Interviewer: What surface of the target does the binder cover?

Designer: The target is RlmH, a putative rRNA methyltransferase from Pseudomonadota. Our nanobody covers a short helix and the loop and strand that follow it, reaching also a glycine-containing loop and a second helix. All structures and binding effects here are computed, not measured.

Interviewer: The target sequence is: MRRREGEAILAALPPGALVIALDLGGHMPDSEALAGLVARWEESGKTLAYVIGGAEGLDPSVQARADQRLSLGPMTWPHFLVRGLLAEQLYRAQAIRTGHPYHRAWRP

The starting nanobody, numbered sequentially like the target, is: QVQLVESGGGLVQAGGSLRLSCTASGRTSSIGVMAWFRQAPGKERDRVSAIIIDNGGTWYHDSVKGRFTISRDNAKNTVYLQMNSLKPEDTAVYYCAASDYGGTLNHLLVDYWGQGTQVTVSS

Predicted complex (target, then binder):
């Protein structure tokens, strides 16, 4: 159940964590904007907790707890691919911040 | 250009109740979440409760769960915090906060703040 899943998520959060909830209604940054957000989250000094809902999405209580709601776009993704997409985007954000060539503003 | 105006603070004895109000004005259509924070002297602003505007989802800090209730009157662009069974530890300046849809409720990144209203709970 989505409500019980939400209660379990809230109970499992590290104390004082900065919570980023992946939610279709969340902010949809491009890669450069996400890099800026990640930098600001890291400046807080808090543990970053990324929360991904199951097939029915996140309970409204988790959305209301979140410090940031984030969207990977309007498309629907299988839950296990969302983890991979998030990891890739976080790596790309770090590459942008350090000037690593992984991220290039190439246009065909 | 959103303005938040809080009201309803004051002095109350332990065990008493207060209701805080926060009215939003200006370009309020983009607001996705509203929250109450509080700040005791020498401490950081801590989030007390939040409400998601579209779906009504709520969250409460453990220290106030069961005693405080957040609610919203959409027609008035107003969010309320009903505070019951108040304790001296609840003494703080209470701030209304709001962020655009998808925005943050981390106190360093909140889009809009009210000026705050003092709540003092005497023992």
């Amino acid at each position: 159940m989505r409500r019980r899943e939400g209660e379990a998520i809230l109970a499992a959060l590290p104390p004082g964590a900065l919570v980023i909830a992946l939610d279709l209604g969340g902010h949809m940054p491009d890669s450069e904007a996400l890099a800026g957000l990640v930098a600001r989250w890291e400046e807080s000094g808090k543990t970053l907790a990324y929360v991904i809902g199951g097939a029915e999405g996140l309970d409204p209580s988790v959305q209301a707890r979140a410090d940031q709601r984030l969207s990977l776009g309007p498309m629907t993704w299988p839950h296990f691919l969302v983890r991979g997409l998030l990891a890739e985007q976080l790596y790309r954000a770090q590459a942008i911040r350090t000037g690593h060539p992984y991220h290039r503003a190439w246009r065909p | 250009q959103v303005q938040l105006v809080e009201s309803g603070g004051g002095l109350v004895q332990a065990g008493g109740s207060l209701r805080l109000s926060c009215t939003a004005s200006g370009r309020t259509s983009s607001i996705g979440v509203m929250a109450w924070f509080r700040q005791a002297p020498g401490k950081e602003r801590d989030r007390v409760s939040a409400i998601i505007i579209d779906n009504g989802g709520t969250w409460y800090h453990d220290s106030v769960k069961g005693r405080f209730t957040i609610s919203r009157d959409n027609a008035k662009n107003t969010v309320y915090l009903q505070m019951n069974s108040l304790k001296p530890e609840d003494t703080a300046v209470y701030y209304c906060a709001a962020s655009d849809y998808g925005g943050t409720l981390n106190h360093l990144l909140v889009d809009y703040w009210g000026q705050g209203t003092q709540v003092t709970v005497s023992s």

How do they meet?

Designer: The binder's CDR2 lies on the helix at target P60 to R65, while CDR3 follows target D67 and Q68 and reaches G25 and R40. The binder's framework residue R47 forms a salt bridge with target D67.

Interviewer: Mutations are always in the binder. What happens with N55D, T104I and N106S?

Designer: The variant ranks far worse. N55 hydrogen-bonds to target Q63, T104 to the D67 backbone, and N106 rests against D67. Aspartate loses the amide donor and isoleucine the hydroxyl, but no reliable pose emerges and the effects can't be separated.

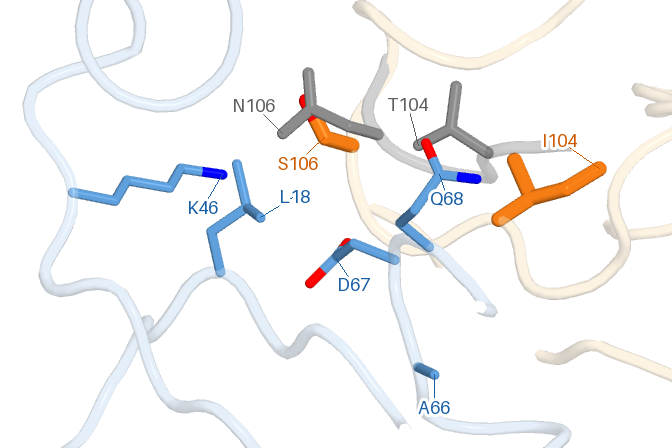
T104I and N106S overlaid on the earlier pose near target L18, D67 and Q68, with old side chains gray, new ones orange and target residues blue. The close-ups each come from a single predicted structure, whose polar contacts are dashed; only those that persist from model to model count as bonds in the text.

Interviewer: And W59D alone?

Designer: It ranks worse. This CDR2 tryptophan lies against target A64 and R65. Aspartate offers much less surface, which may matter in this background, though its placement is uncertain.

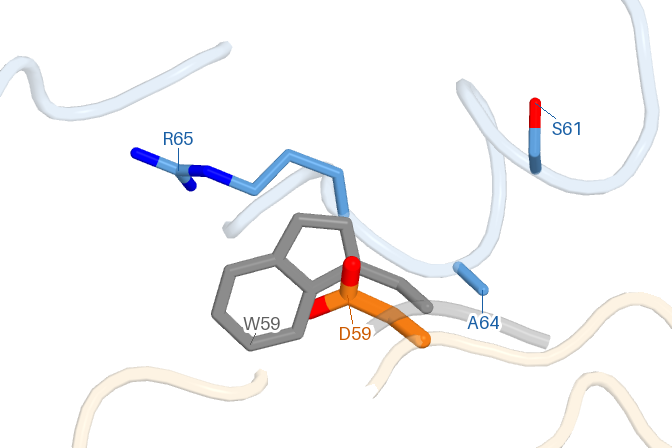
W59D beside target S61, A64 and R65.

Interviewer: What about G103L in CDR3?

Designer: Predicted affinity decreases. The glycine just grazes target D67, Q68 and R69. Leucine could crowd that stretch or restrict the loop's bend, but there is no dependable model to show it.

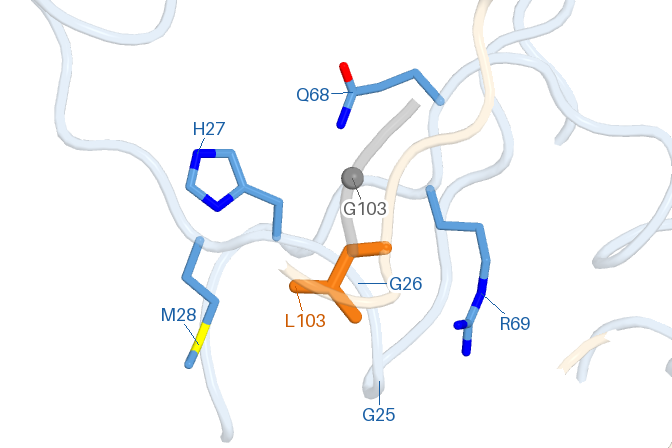
G103L near target H27, Q68 and R69.

Interviewer: How do I52A, L105V and L109M fare?

Designer: They come out far behind in the prediction. I52 sits against target Q63, A64 and R69, L105 makes a backbone hydrogen bond with D67, and L109 leans on R40. Alanine would shrink the first contact, but the pose is unresolved and any of the three could be responsible.

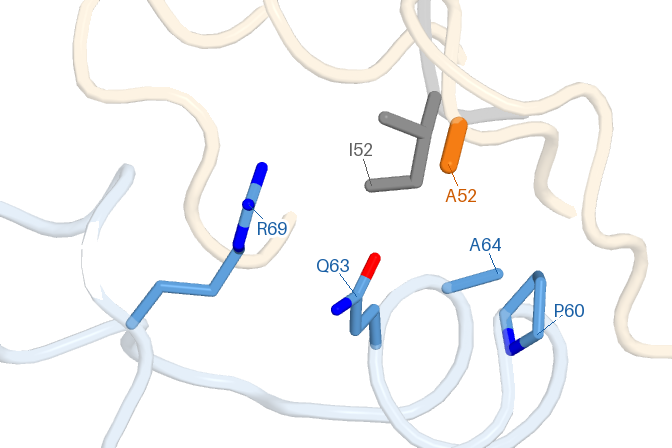
I52A facing target Q63, A64 and R69.

Interviewer: Take N55E, L105W and L108I.

Designer: That variant is predicted to bind far worse, and it finds no convincing placement. Glutamate alters the partner of target Q63, and tryptophan adds bulk where L105 meets the D67 backbone. L108 only brushes target S44. The starting sequence remains the working design.

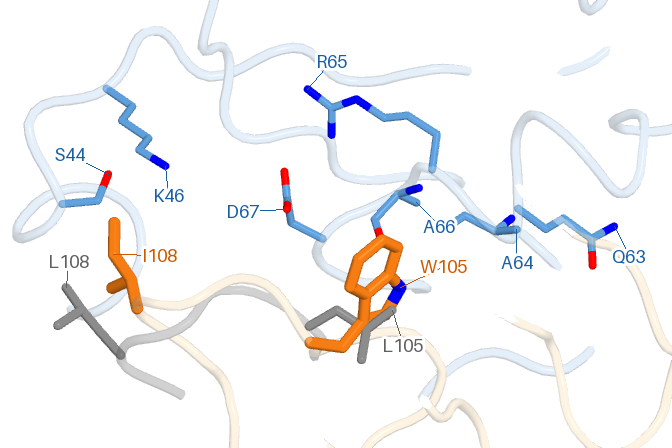
L105W and L108I near target S44, A66 and D67.

Interviewer: What if W59D comes with G102S and T104S?

Designer: Predicted affinity increases, and this becomes the working design. D59 still contacts target A64 and R65. S102 keeps the backbone hydrogen bond to Q68 and adds contact with G26 and H27, while S104 retains the bond to the D67 backbone. The binder's unchanged Y101 gains hydrogen bonds to target D23 and Q63. Since W59D alone ranks worse, I infer that one or both serines help CDR3 settle.

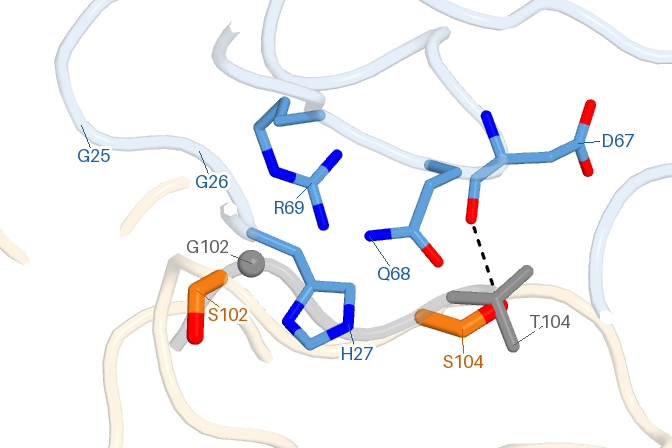
G102S and T104S near target G26, H27, D67 and Q68.

Interviewer: From there, what do I52T, G57S and Y101I do?

Designer: They rank far worse. Y101 now spans target D23, G25, Q63 and R69, and isoleucine has neither its ring nor its hydroxyl. Threonine also makes position 52 more polar, and serine adds a side chain near target P60 and A64. With the pose in doubt, I can't apportion the loss.

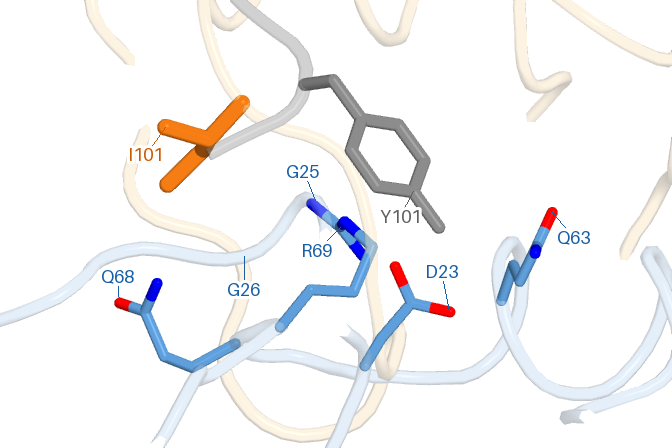
Y101I overlaid on the earlier pose near target D23, G25, Q63 and R69.

Interviewer: And I52N by itself?

Designer: Predicted affinity decreases sharply. Isoleucine covers target Q63 and A64. Asparagine is similar in size but polar, and gives no trustworthy pose, suggesting that this patch prefers hydrocarbon.

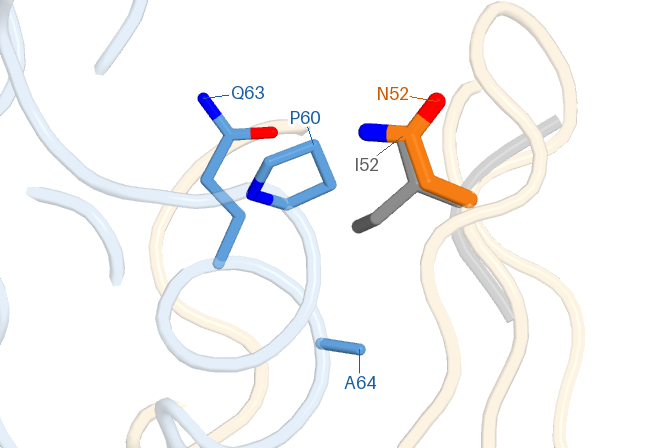
I52N overlaid on the earlier pose beside target P60, Q63 and A64.

Interviewer: How about Y101L, S102D and L109F?

Designer: The combination comes out behind in the prediction, its arrangement unclear. Leucine can't supply the tyrosine's side-chain hydrogen bonds, aspartate brings charge to target G26 and H27, and phenylalanine enlarges the residue against R40. Each is a possible cost.

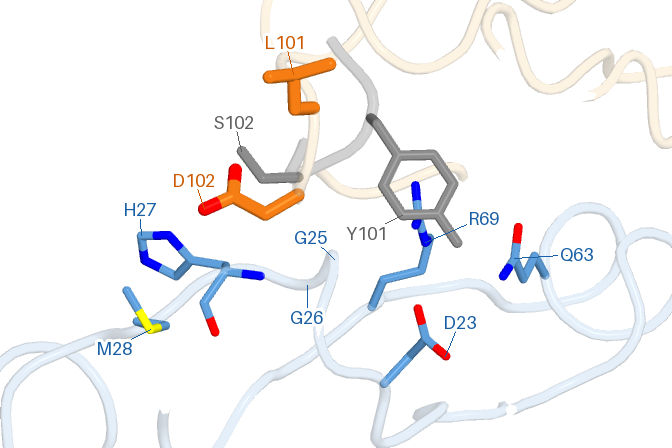
S102D and Y101L near target D23, G26, H27 and Q63.

Interviewer: What does D59G do?

Designer: It ranks far worse and can't be placed reliably. Both tryptophan and aspartate contact target A64 and R65. Glycine leaves no side chain to do so and may also loosen the binder's backbone.

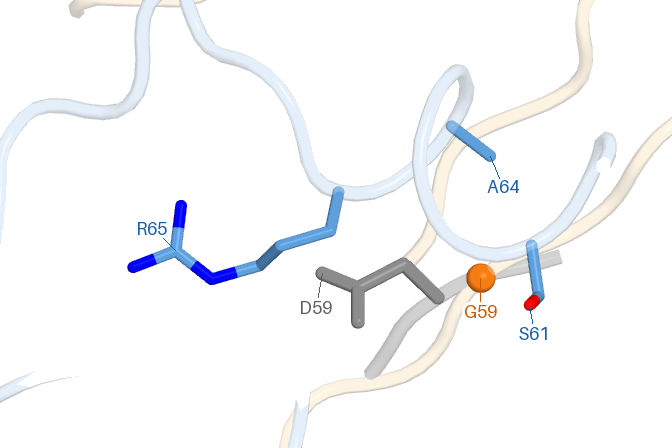
D59G beside target S61, A64 and R65.

Interviewer: And S99A, in CDR3?

Designer: It is predicted to bind better and joins the working design. Neither residue makes a lasting target contact, so the contacts don't explain the gain. An effect on loop shape is only a guess.

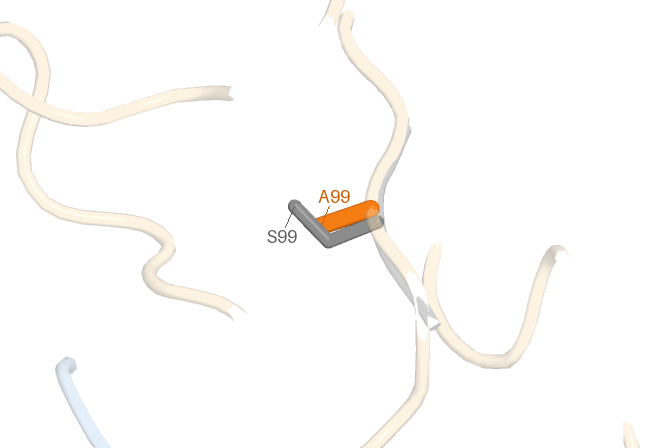
S99A, with no target residue close enough to draw.

Interviewer: What follows from I52E?

Designer: The variant falls far behind in the prediction, with no settled pose. Covering target Q63 and A64 with a carboxylate would mean stripping water from a charge. Like I52N, it points to a nonpolar preference.

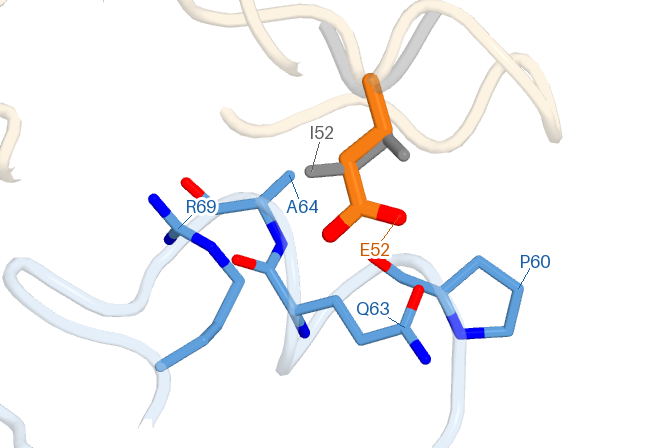
I52E overlaid on the earlier pose near target Q63, A64 and R69.

Interviewer: Consider V33E, D59E and Y101S.

Designer: Together they rank far worse. V33, in CDR1, hardly reaches target R69, glutamate lengthens the side chain facing A64 and R65, and serine is probably too short to bridge D23 and Q63 as tyrosine does. No firm model distinguishes these effects.

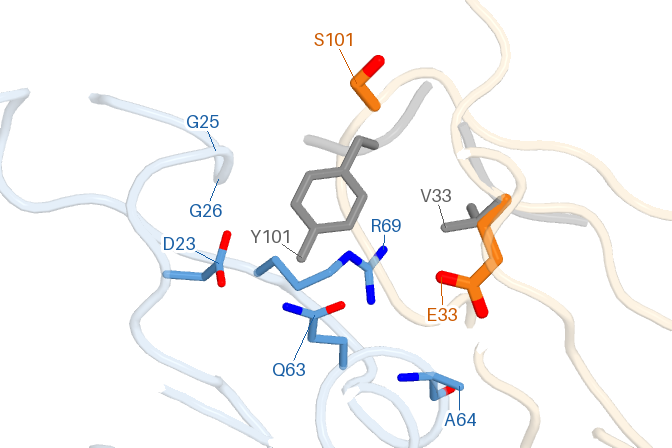
Y101S and V33E overlaid on the earlier pose near target D23, Q63 and R69.

Interviewer: What about N55T?

Designer: Predicted affinity decreases. Threonine still rests on target P60, but the hydrogen bond to Q63 disappears. Asparagine's amide seems to have a reach that the shorter hydroxyl lacks.

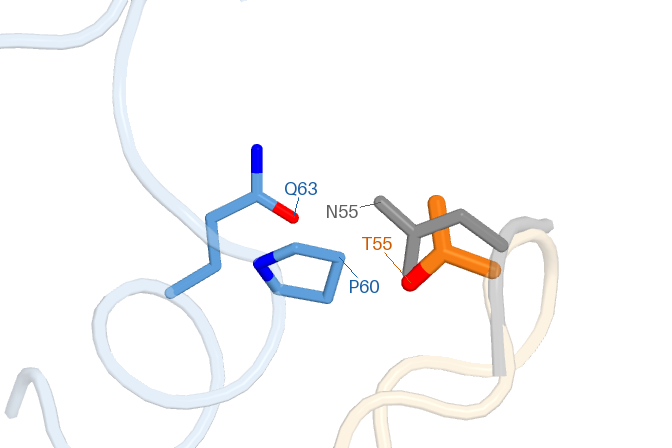
N55T beside target P60 and Q63.

Interviewer: And S104R?

Designer: It is predicted to bind far worse. Serine hydrogen-bonds to the backbone of target D67. Arginine might seem attractive beside an aspartate, but it yields no credible pose, perhaps because it is too bulky for a spot that accepts serine or threonine.

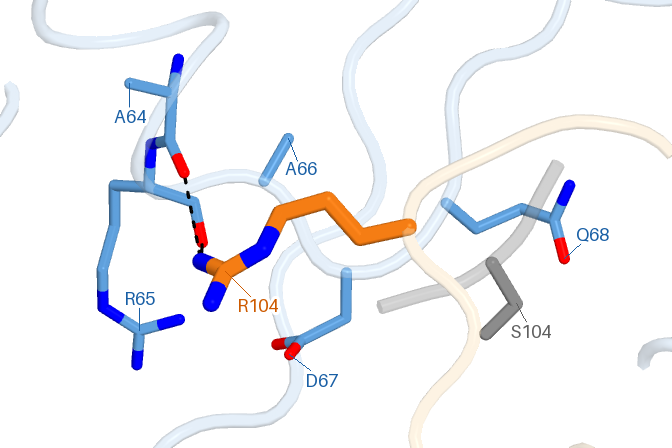
S104R near target R65, D67 and Q68.

Interviewer: How do T58L, N106V and L108S compare?

Designer: They come out ahead in the prediction and enter the working design. N106 only skims target L18 and D67, whereas valine packs against L18, a plausible hydrophobic gain. Position 58 stays marginal to the helix, and S108 lightly touches target R40. The binder's S104 loses its bond to D67, so that bond appears dispensable here. No mutation can be credited alone.

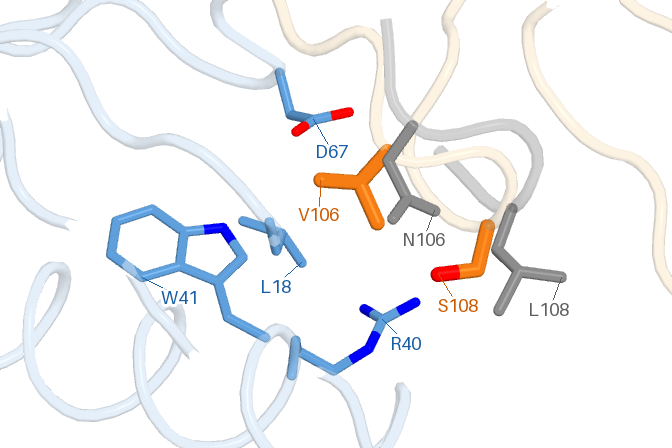
N106V and L108S near target L18, R40 and W41.

Interviewer: What happens with G57M, S102D and G103S?

Designer: Predicted affinity decreases steeply, and the pose becomes uncertain. The backbones of S102 and G103 hydrogen-bond to target Q68 and R69, and an added charge or side chain could disturb that fit. Methionine might also crowd the target helix near P60 and A64.

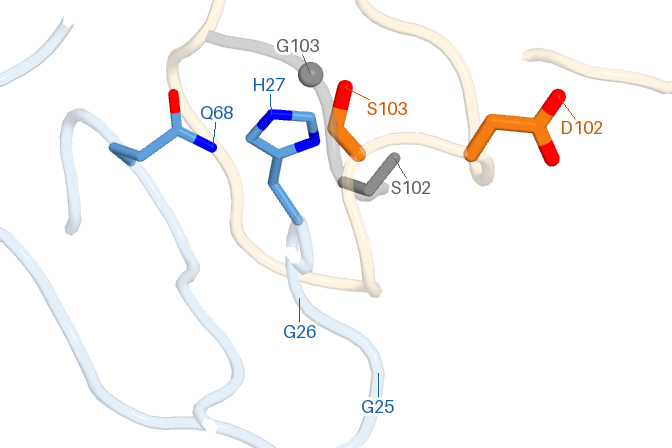
S102D and G103S overlaid on the earlier pose near target G26, H27 and Q68.

Interviewer: And L58T, D59W and L105G?

Designer: This variant ranks far worse, without a clear pose. Two mutations restore starting residues facing the target helix. Glycine removes the leucine that packs on target D67 and may loosen their backbone bond, though the reversions could contribute too.

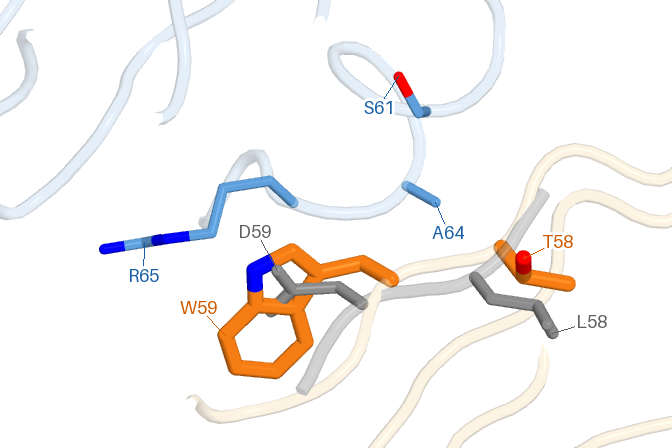
D59W and L58T near target S61, A64 and R65.

Interviewer: Which design is best overall?

Designer: The one carrying T58L, W59D, S99A, G102S, T104S, N106V and L108S. It ranks far better than the start, with moderate confidence in its predicted interface.

Its sequence is: QVQLVESGGGLVQAGGSLRLSCTASGRTSSIGVMAWFRQAPGKERDRVSAIIIDNGGLDYHDSVKGRFTISRDNAKNTVYLQMNSLKPEDTAVYYCAAADYSGSLVHSLVDYWGQGTQVTVSS

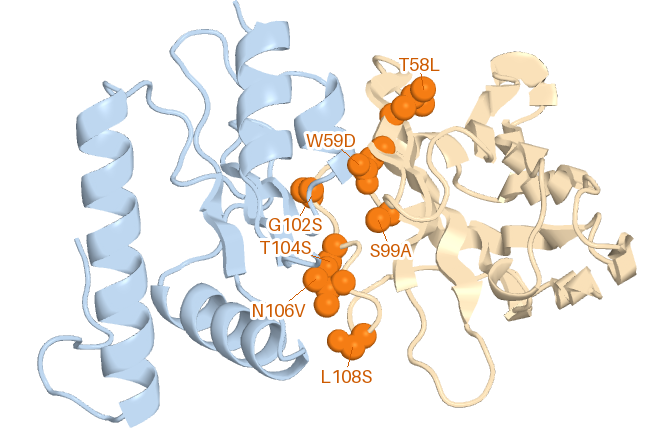
The whole final complex, with the target pale blue, the binder pale orange and side chains that differ from the start as orange spheres.

Interviewer: So what does this target want from a binder?

Designer: Against the target helix, the predictions favor nonpolar I52 on Q63 and A64, the N55 amide bonding to Q63, and a side chain at binder position 59, with aspartate favored only in company with the CDR3 serines.

In CDR3, they favor small residues at 102 to 104, with backbone bonds from S102, G103 and L105 to target Q68, R69 and D67. The best design also keeps Y101 bridging target D23 and Q63, V106 on L18, L109 on R40 and the R47 salt bridge to D67, although none of these is varied alone.

The predictions argue against asparagine or glutamate at binder position 52, threonine at 55, glycine at 59, and bulky side chains at 103 or 104.